# An antibody Fv against a Listeria phage tail assembly protein

This site on the Listeria phage tail assembly protein posed two chemical problems at once. Its helices exposed methionines and other nonpolar side chains, while the neighboring C-terminal tail was crowded with lysine and glutamate. An antibody spanning both had to cover a greasy surface without stranding charges away from water.

Target sequence: MEIRLMKENEKQGVLYKKNKTTMFDAMVGMEYNIRQVERFAGKDEMELTNTYEGIMLQMEGTKDAAKFLVTAFDNQFSVDDVLKGITREDFAGVVNGVLFEVMGGNTDETKKEQK

Starting Fv: VH: QVQLVQSGAEVKKPGASVKVSCKGSGYSFTDSYMHWVRQAPGQRLEWIGEIDLGDGDTRYNQKFKGRVTLTVDISASTAYMELSSLRSEDTAVYYCAREFNLFIPIGIWGQGTLVTVSS VL: DVVMTQSPLSLPVTPGEPASISCRSSQSLLINEFFSYLNWYLQKPGQSPQLLIYGGSYRFSGVPDRFSGSGSGTDFTLKISRVEAEDVGVYYCMQFKQSPPTFGQGTKVEIK

Modelled complex:
Amino acid sequence: MEIRLMKENEKQGVLYKKNKTTMFDAMVGMEYNIRQVERFAGKDEMELTNTYEGIMLQMEGTKDAAKFLVTAFDNQFSVDDVLKGITREDFAGVVNGVLFEVMGGNTDETKKEQK
Amino acid sequence: QVQLVQSGAEVKKPGASVKVSCKGSGYSFTDSYMHWVRQAPGQRLEWIGEIDLGDGDTRYNQKFKGRVTLTVDISASTAYMELSSLRSEDTAVYYCAREFNLFIPIGIWGQGTLVTVSS
Amino acid sequence: DVVMTQSPLSLPVTPGEPASISCRSSQSLLINEFFSYLNWYLQKPGQSPQLLIYGGSYRFSGVPDRFSGSGSGTDFTLKISRVEAEDVGVYYCMQFKQSPPTFGQGTKVEIK
């Protein structure tokens, strides 16, 4: 699996690779997923976007997602590198893609493209 | 709790169409799918289809071949299910349900919409 | 389509007693040792379904710890360690490994 992080003075960003995921990566991924489900599931949009508590949950969730990416890529980069290196629009997709892969999902064909 | 609010009950004649709405709210972490599921009296829950709330891509259960159309109005945060050529066996409660992530494809459910098809 | 078979279809229980519901799939739902493509739902009387267990064994947010899911591959079990009056309703398993997602017949849990 791969991740590209935008970096100052790097027009194309920096590409980071991980060739083999382990059972440790799968455990890290599942533990992260459980925390996110507990953090966000059952909350409504107004609660998450219009309250102090909801905004704090979103900030905590974003930091946890960044830590997950750092751990999944064997600490090749920092949390700060992740938060500055991925656009806001792409962040959820990158995190979910990595999560799916470390848990042993079929990255060649997503469930959304299966017939 | 996340709220999905569906349109009210409908009574239709065979051969007509019905369009059920499902108004929801976006949430912060996932671009996600809306699923539609029905339950006829005394029958199993039956998946109808899904729609990507971001781009409108759809996938349908082949059982409803050519009779169902799922749409979304992103600006209104509302998904729609239209079922045409109604039959008496289409009498059911129709649910929308929101995906949380790829591991929870059918998470929070709307309150349901009863569609009755009778002559 | 993957066929989901629940047992029993009717389960009268005494409050405070344990309950157990079986779900079997026509093919393996295992993806890894941590996850199966199997969720459990409860539909209380007059309500829409609500998620209880995802991935075979993980409690959804807010679900009491008296509910537990177990099993792997083709055979899954939902357990309620001590049934309460609010647990009555119909329990469904659902697979989502292959499209279309398919549900079991349901198990009606009621107080006897």

All structures and binding outcomes here were computer predictions, based on a model's assessment of the interface, and none was measured. Residues were numbered sequentially along each chain, not by an antibody convention. Each variant was made from the best design so far, called the working design, and compared with it.

## The light-chain loops and the helical face

Light-chain F60L replaced a CDR-L2 phenylalanine that rested against target V37 and A41. The calculation disfavored it, and F60 stayed. The variant could not be placed reliably on the target, so its contacts were unknown. Leucine kept the nonpolar character, but it may have covered these two small side chains less well than a broad ring did.

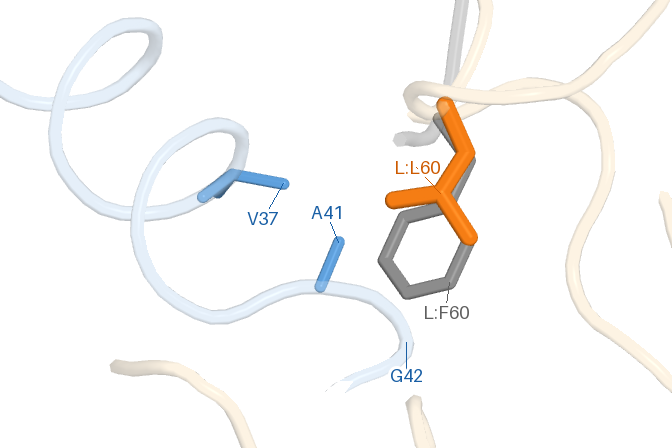
Light-chain F60L, with the old side chain in gray, the new one in orange, and target V37, A41 and G42 in blue. Throughout, dashed lines are the polar contacts of just the one model drawn; the text goes by what most predictions agree on, which may be fewer bonds.

Light-chain F35L made the same exchange in CDR-L1, where the ring lay against target M30 and M103. Predicted affinity decreased, and the mutation was dropped. No trustworthy pose emerged. Methionine often packs well against aromatic faces, so losing a ring that touched two methionines was a plausible cost.

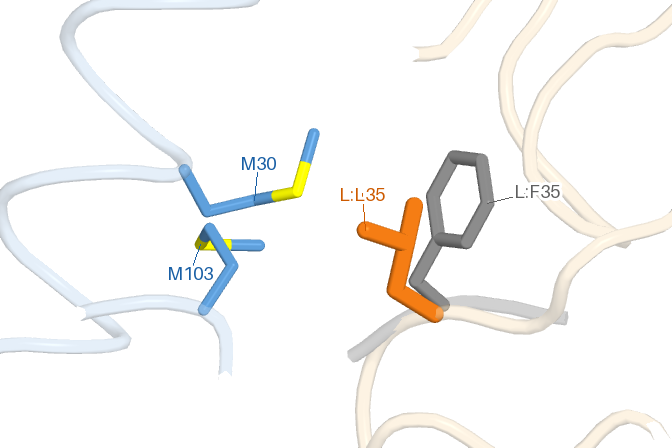
Light-chain F35L beside target M30 and M103.

Light-chain I31Q+F34M altered two more CDR-L1 residues. I31 had touched target G104, and F34 had spread across target M23, A26, M27 and M30. Predicted affinity was about the same, and the starting Fv remained the working design. With the binding geometry uncertain and both mutations made together, this only hinted that light-chain position 34 could do without a ring.

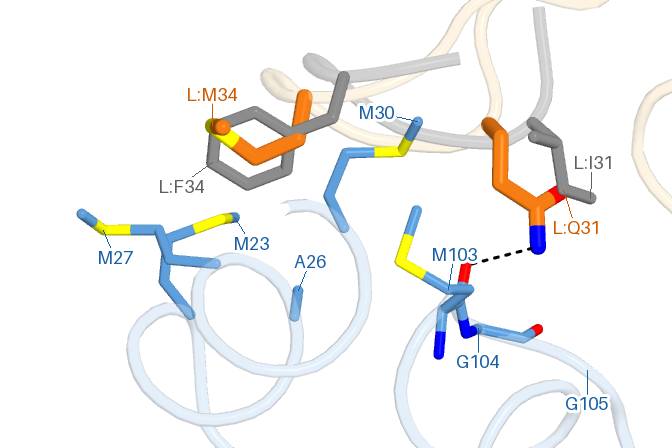
Light-chain I31Q+F34M with target M23, A26, M27, M30, M103, G104 and G105.

## The charged tail and the nearby helix end

Heavy-chain Y33D put an aspartate in CDR-H1, in place of a tyrosine that leaned on target K112. This variant was favored by the calculation and became the working design. D33 formed a salt bridge with the same lysine. The likely explanation was that an exposed positive charge gained more from a carboxylate partner than from contact with a neutral ring.

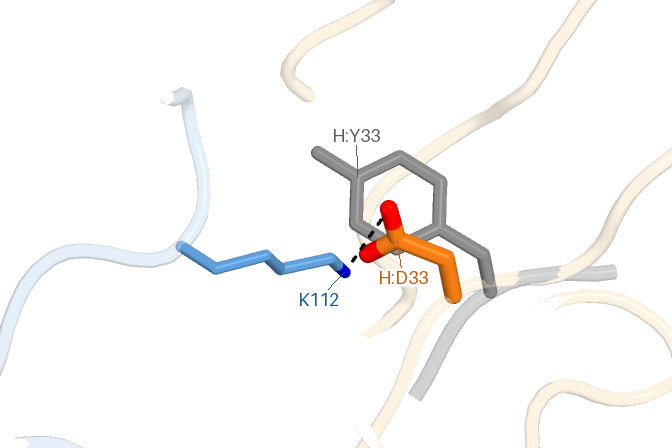
Heavy-chain Y33D next to target K112.

Heavy-chain R59Y + light-chain N32V changed one residue in each chain. In the working design, the arginine lay against target K111, and the asparagine donated a hydrogen bond to the backbone of target M103. The pair lowered predicted affinity and was set aside, with no dependable pose to inspect. A valine side chain could not have supplied that hydrogen bond, and tyrosine removed a charge beside the tail. Either mutation, or both, could have been responsible.

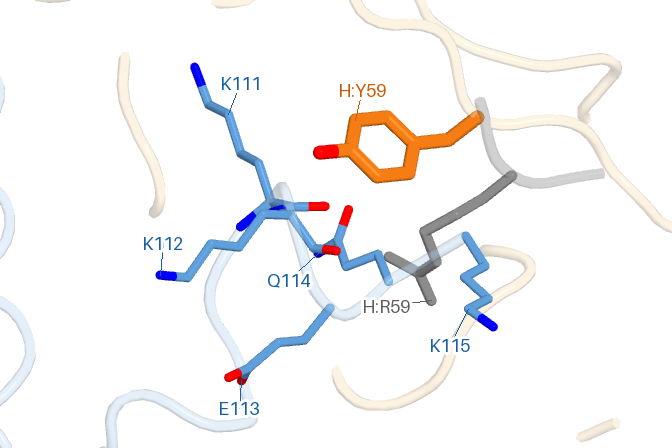
Heavy-chain R59Y with target K111, K112, E113, Q114 and K115.

Light-chain I31L swapped isomers at a residue that, in the working design, only grazed target M103. Predicted affinity increased, and L31 was carried forward. The leucine settled against both target M103 and G104, where a helix ended. Since size and polarity hardly changed, shape was the probable cause: moving the branch one carbon farther from the backbone may have brought the methyl groups within reach of the target.

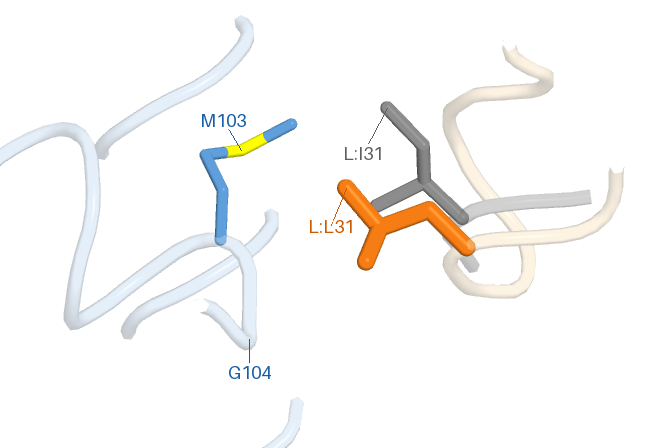
Light-chain I31L beside target M103 and G104.

## CDR-H3 and the surrounding rim

Heavy-chain L102I made the reverse isomer swap in CDR-H3, at a leucine in contact with target F100. The calculation showed no real preference, so L102 was retained. The isoleucine still met target F100 and also reached target N96, while heavy-chain Y27 picked up a contact with target Q58. These additions brought no predicted benefit, and the contacts alone did not explain why.

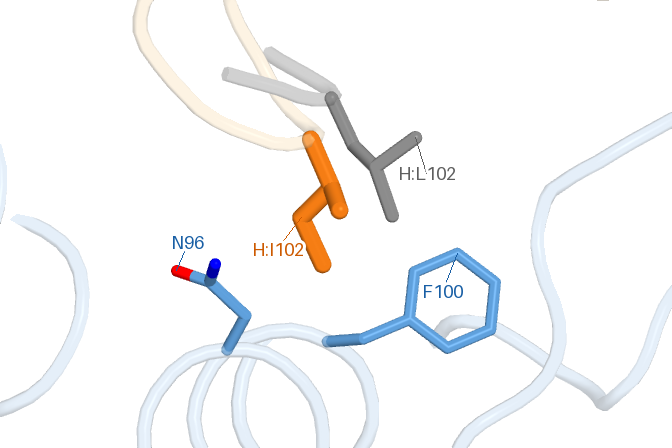
Heavy-chain L102I with target N96 and F100.

Heavy-chain F103N + light-chain F60I removed two rings. The heavy-chain ring had sat on target L99, F100 and M103, and the light-chain ring on target V37 and A41. Predicted affinity decreased sharply, and neither mutation was kept. The model found no convincing pose. A polar amide facing three nonpolar side chains would probably lose its water with little in return. However, replacing light-chain F60 with leucine had already been disfavored, so the loss could not be assigned to the asparagine alone.

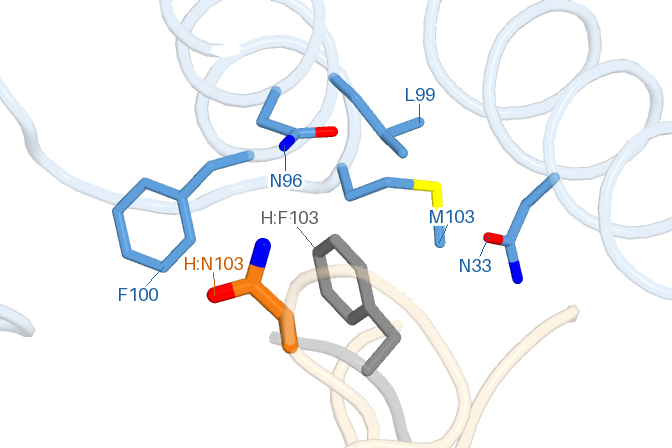
Heavy-chain F103N, laid onto the earlier design's pose, with target N33, N96, L99, F100 and M103.

Heavy-chain S28N enlarged a CDR-H1 serine that just brushed target E45. It left predicted binding essentially unchanged and was not adopted. N28 had no stable partner on the target, although heavy-chain Y27 again met target Q58. Position 28 probably faced mostly solvent, where either small polar residue would do.

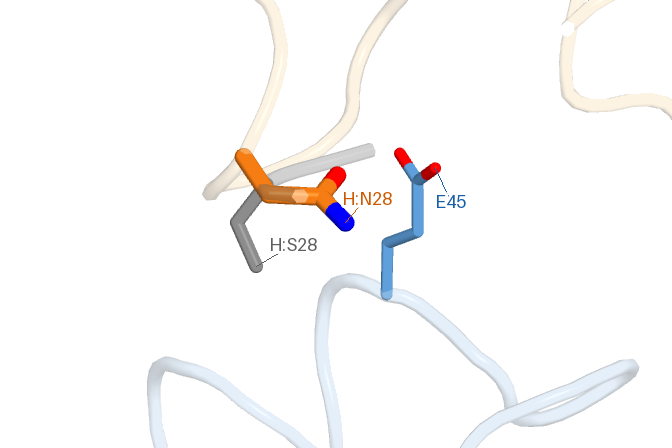
Heavy-chain S28N near target E45.

Heavy-chain D57S took a negative charge out of CDR-H2, where the aspartate made only glancing contact with target K115. The variant was neither favored nor disfavored, and D57 stayed. The serine made no lasting contact. Being near a lysine had apparently been worth little without a settled salt bridge.

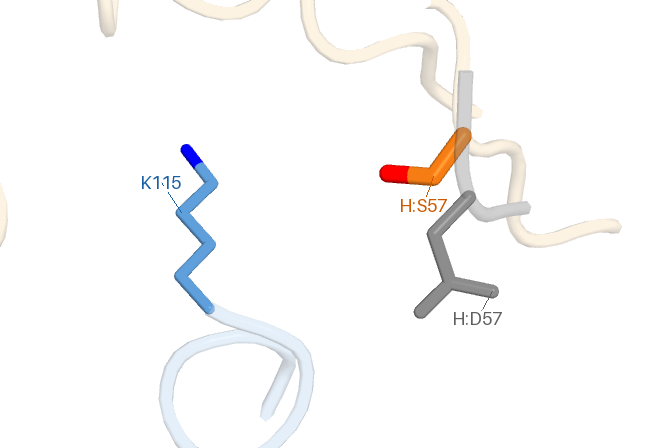
Heavy-chain D57S near target K115.

Light-chain Y37R introduced a positive charge at a CDR-L1 tyrosine with no consistent target contact. Predicted affinity held about level, leaving the working design as it was. The arginine found no partner either. Elsewhere, heavy-chain I104 gained a contact with target V37 and light-chain L31 lost its contact with target G104, small shifts that may have offset each other.

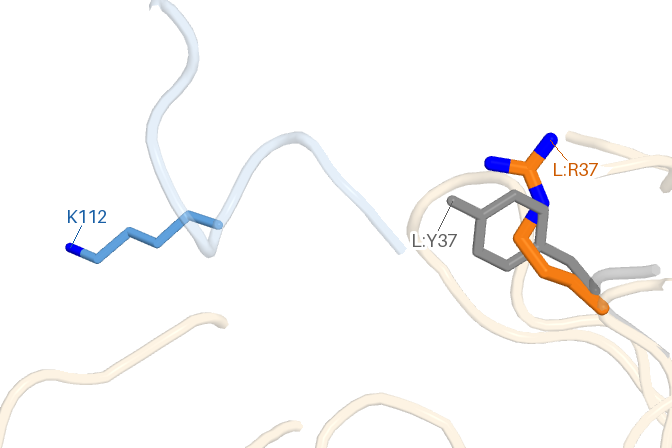
Light-chain Y37R shown with target K112.

Heavy-chain F103L changed only the CDR-H3 ring that lay on target L99, F100 and M103. The calculation favored the leucine, which joined the working design. L103 kept all three contacts and added target N33. Farther away, heavy-chain S25 formed a hydrogen bond to target E45 and heavy-chain D31 met target A92, while light-chain F34 lost touch with target M30. This patch evidently did not require an aromatic partner. A smaller nonpolar side chain may have let the Fv seat itself better while still covering the same surface.

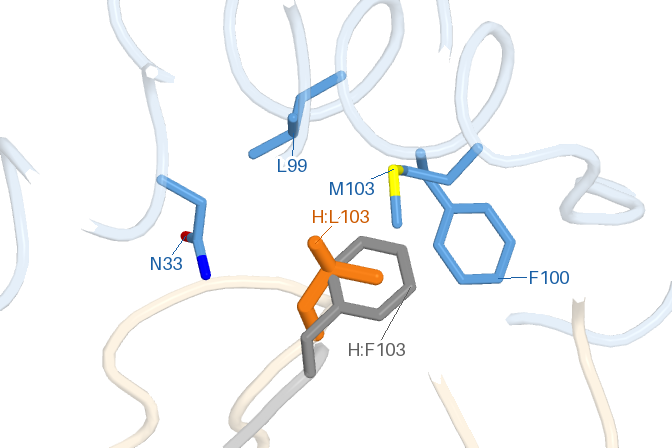
Heavy-chain F103L among target N33, L99, F100 and M103.

## The flanking loops of both chains

Light-chain F34L replaced a ring that now covered target M23, A26 and M27. There was little change in predicted affinity, and F34 remained. Leucine touched the same three residues. In addition, heavy-chain R59 reached target Q114 and light-chain Y54 reached target M30. Together with the earlier variant carrying methionine here, this suggested that the position accepted several sizable nonpolar side chains.

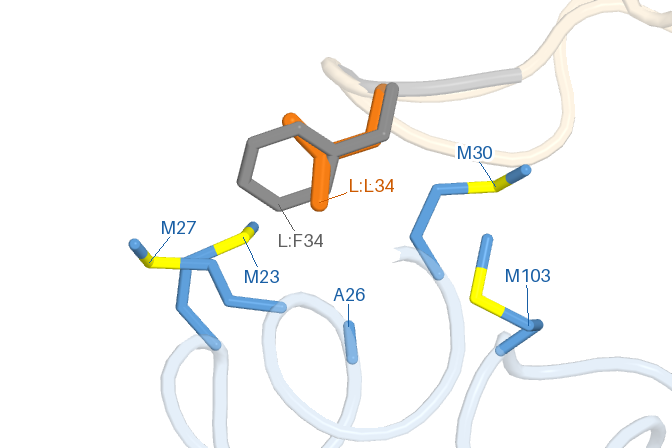
Light-chain F34L with target M23, A26, M27, M30 and M103.

Light-chain S61W placed a bulky indole in CDR-L2, where serine had touched target A41 and hydrogen-bonded to its backbone. The two designs came out about even in the calculation, so the serine was kept. Tryptophan lay across target A41 and G42 but gave up the hydrogen bond. Target K111 gained a salt bridge from heavy-chain E50 and a contact from heavy-chain L102, while the bond between heavy-chain S25 and target E45 disappeared. The new interactions may simply have balanced the lost ones.

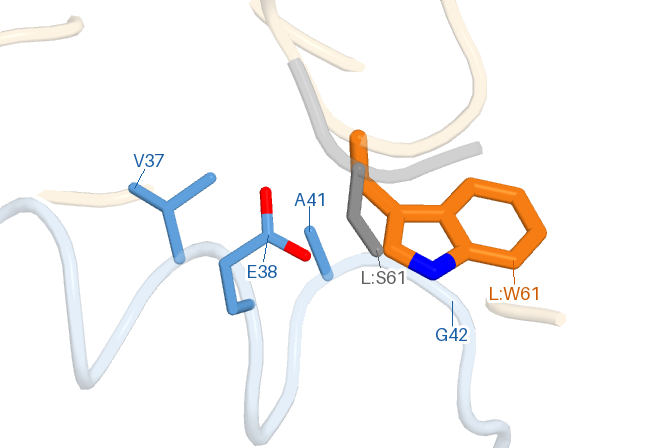
Light-chain S61W with target V37, E38, A41 and G42.

Heavy-chain D31N + light-chain L30I combined two conservative mutations. The aspartate had rested on target A92 and used its backbone to hydrogen-bond with target K112, whereas the leucine had no persistent contact. Predicted affinity increased, and both mutations entered the working design. Heavy-chain N31 only skimmed target A92 and N96, and light-chain I30 still had no steady partner. The new contacts arose in CDR-H2, where heavy-chain E50 lay against target K112 and formed a salt bridge with it, and heavy-chain D57 met target E113. An indirect rearrangement around the tail was a possible reason, but the mutated residues' own contacts did not explain the gain, and neither could be credited alone.

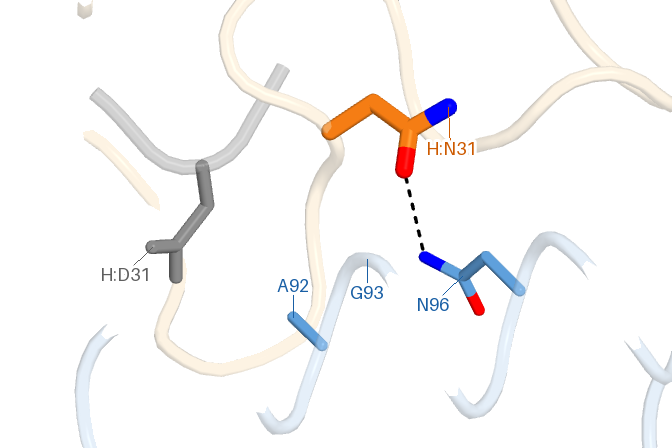
Heavy-chain D31N, with the old binder laid onto the new pose, beside target A92, G93 and N96.

## The whole interface

The best design carried heavy-chain D31N+Y33D+F103L and light-chain L30I+I31L. The calculation favored it over the starting Fv by a wide margin, and its interface was modelled with confidence.

Final Fv: VH: QVQLVQSGAEVKKPGASVKVSCKGSGYSFTNSDMHWVRQAPGQRLEWIGEIDLGDGDTRYNQKFKGRVTLTVDISASTAYMELSSLRSEDTAVYYCAREFNLLIPIGIWGQGTLVTVSS VL: DVVMTQSPLSLPVTPGEPASISCRSSQSLILNEFFSYLNWYLQKPGQSPQLLIYGGSYRFSGVPDRFSGSGSGTDFTLKISRVEAEDVGVYYCMQFKQSPPTFGQGTKVEIK

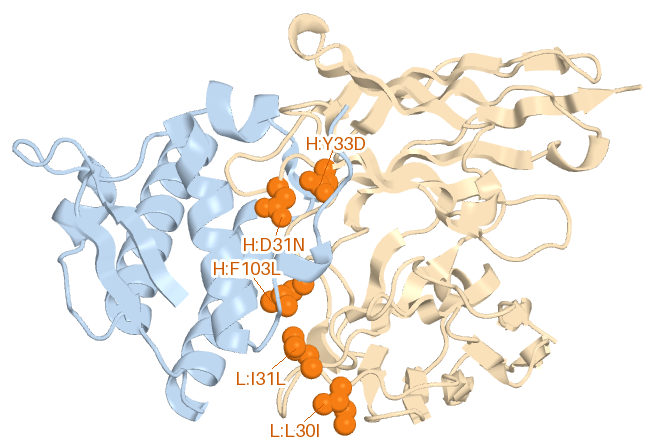
The final complex, with the target in pale blue, the binder in pale orange, and the side chains that differ from the start as orange spheres.

On the helices, the predictions favored nonpolar side chains of particular shapes. Leucine was preferred at heavy-chain 103, against target L99, F100 and M103, and at light-chain 31, against the helix end. Phenylalanine was preferred over leucine at light-chain 35, on target M30 and M103, and at light-chain 60, on target V37 and A41. Light-chain 34 and heavy-chain 102 tolerated the other nonpolar residues tried. Heavy-chain F100 covered target Q36, V37, F40 and A41, while heavy-chain N101 and light-chain N32 hydrogen-bonded to target N33 and the target M103 backbone, respectively, though none of these three was tested alone.

At the tail, the predictions favored a carboxylate at heavy-chain 33 facing target K112. In the final model, heavy-chain E50 shared that lysine and heavy-chain K65 paired with target E113. Single polar or charged substitutions at the loosely engaged rim made little computed difference. The changes the predictions argued against were trading the light-chain F35 or F60 ring for leucine and, less certainly because they came in pairs, making heavy-chain 103 polar or giving up heavy-chain R59 and light-chain N32.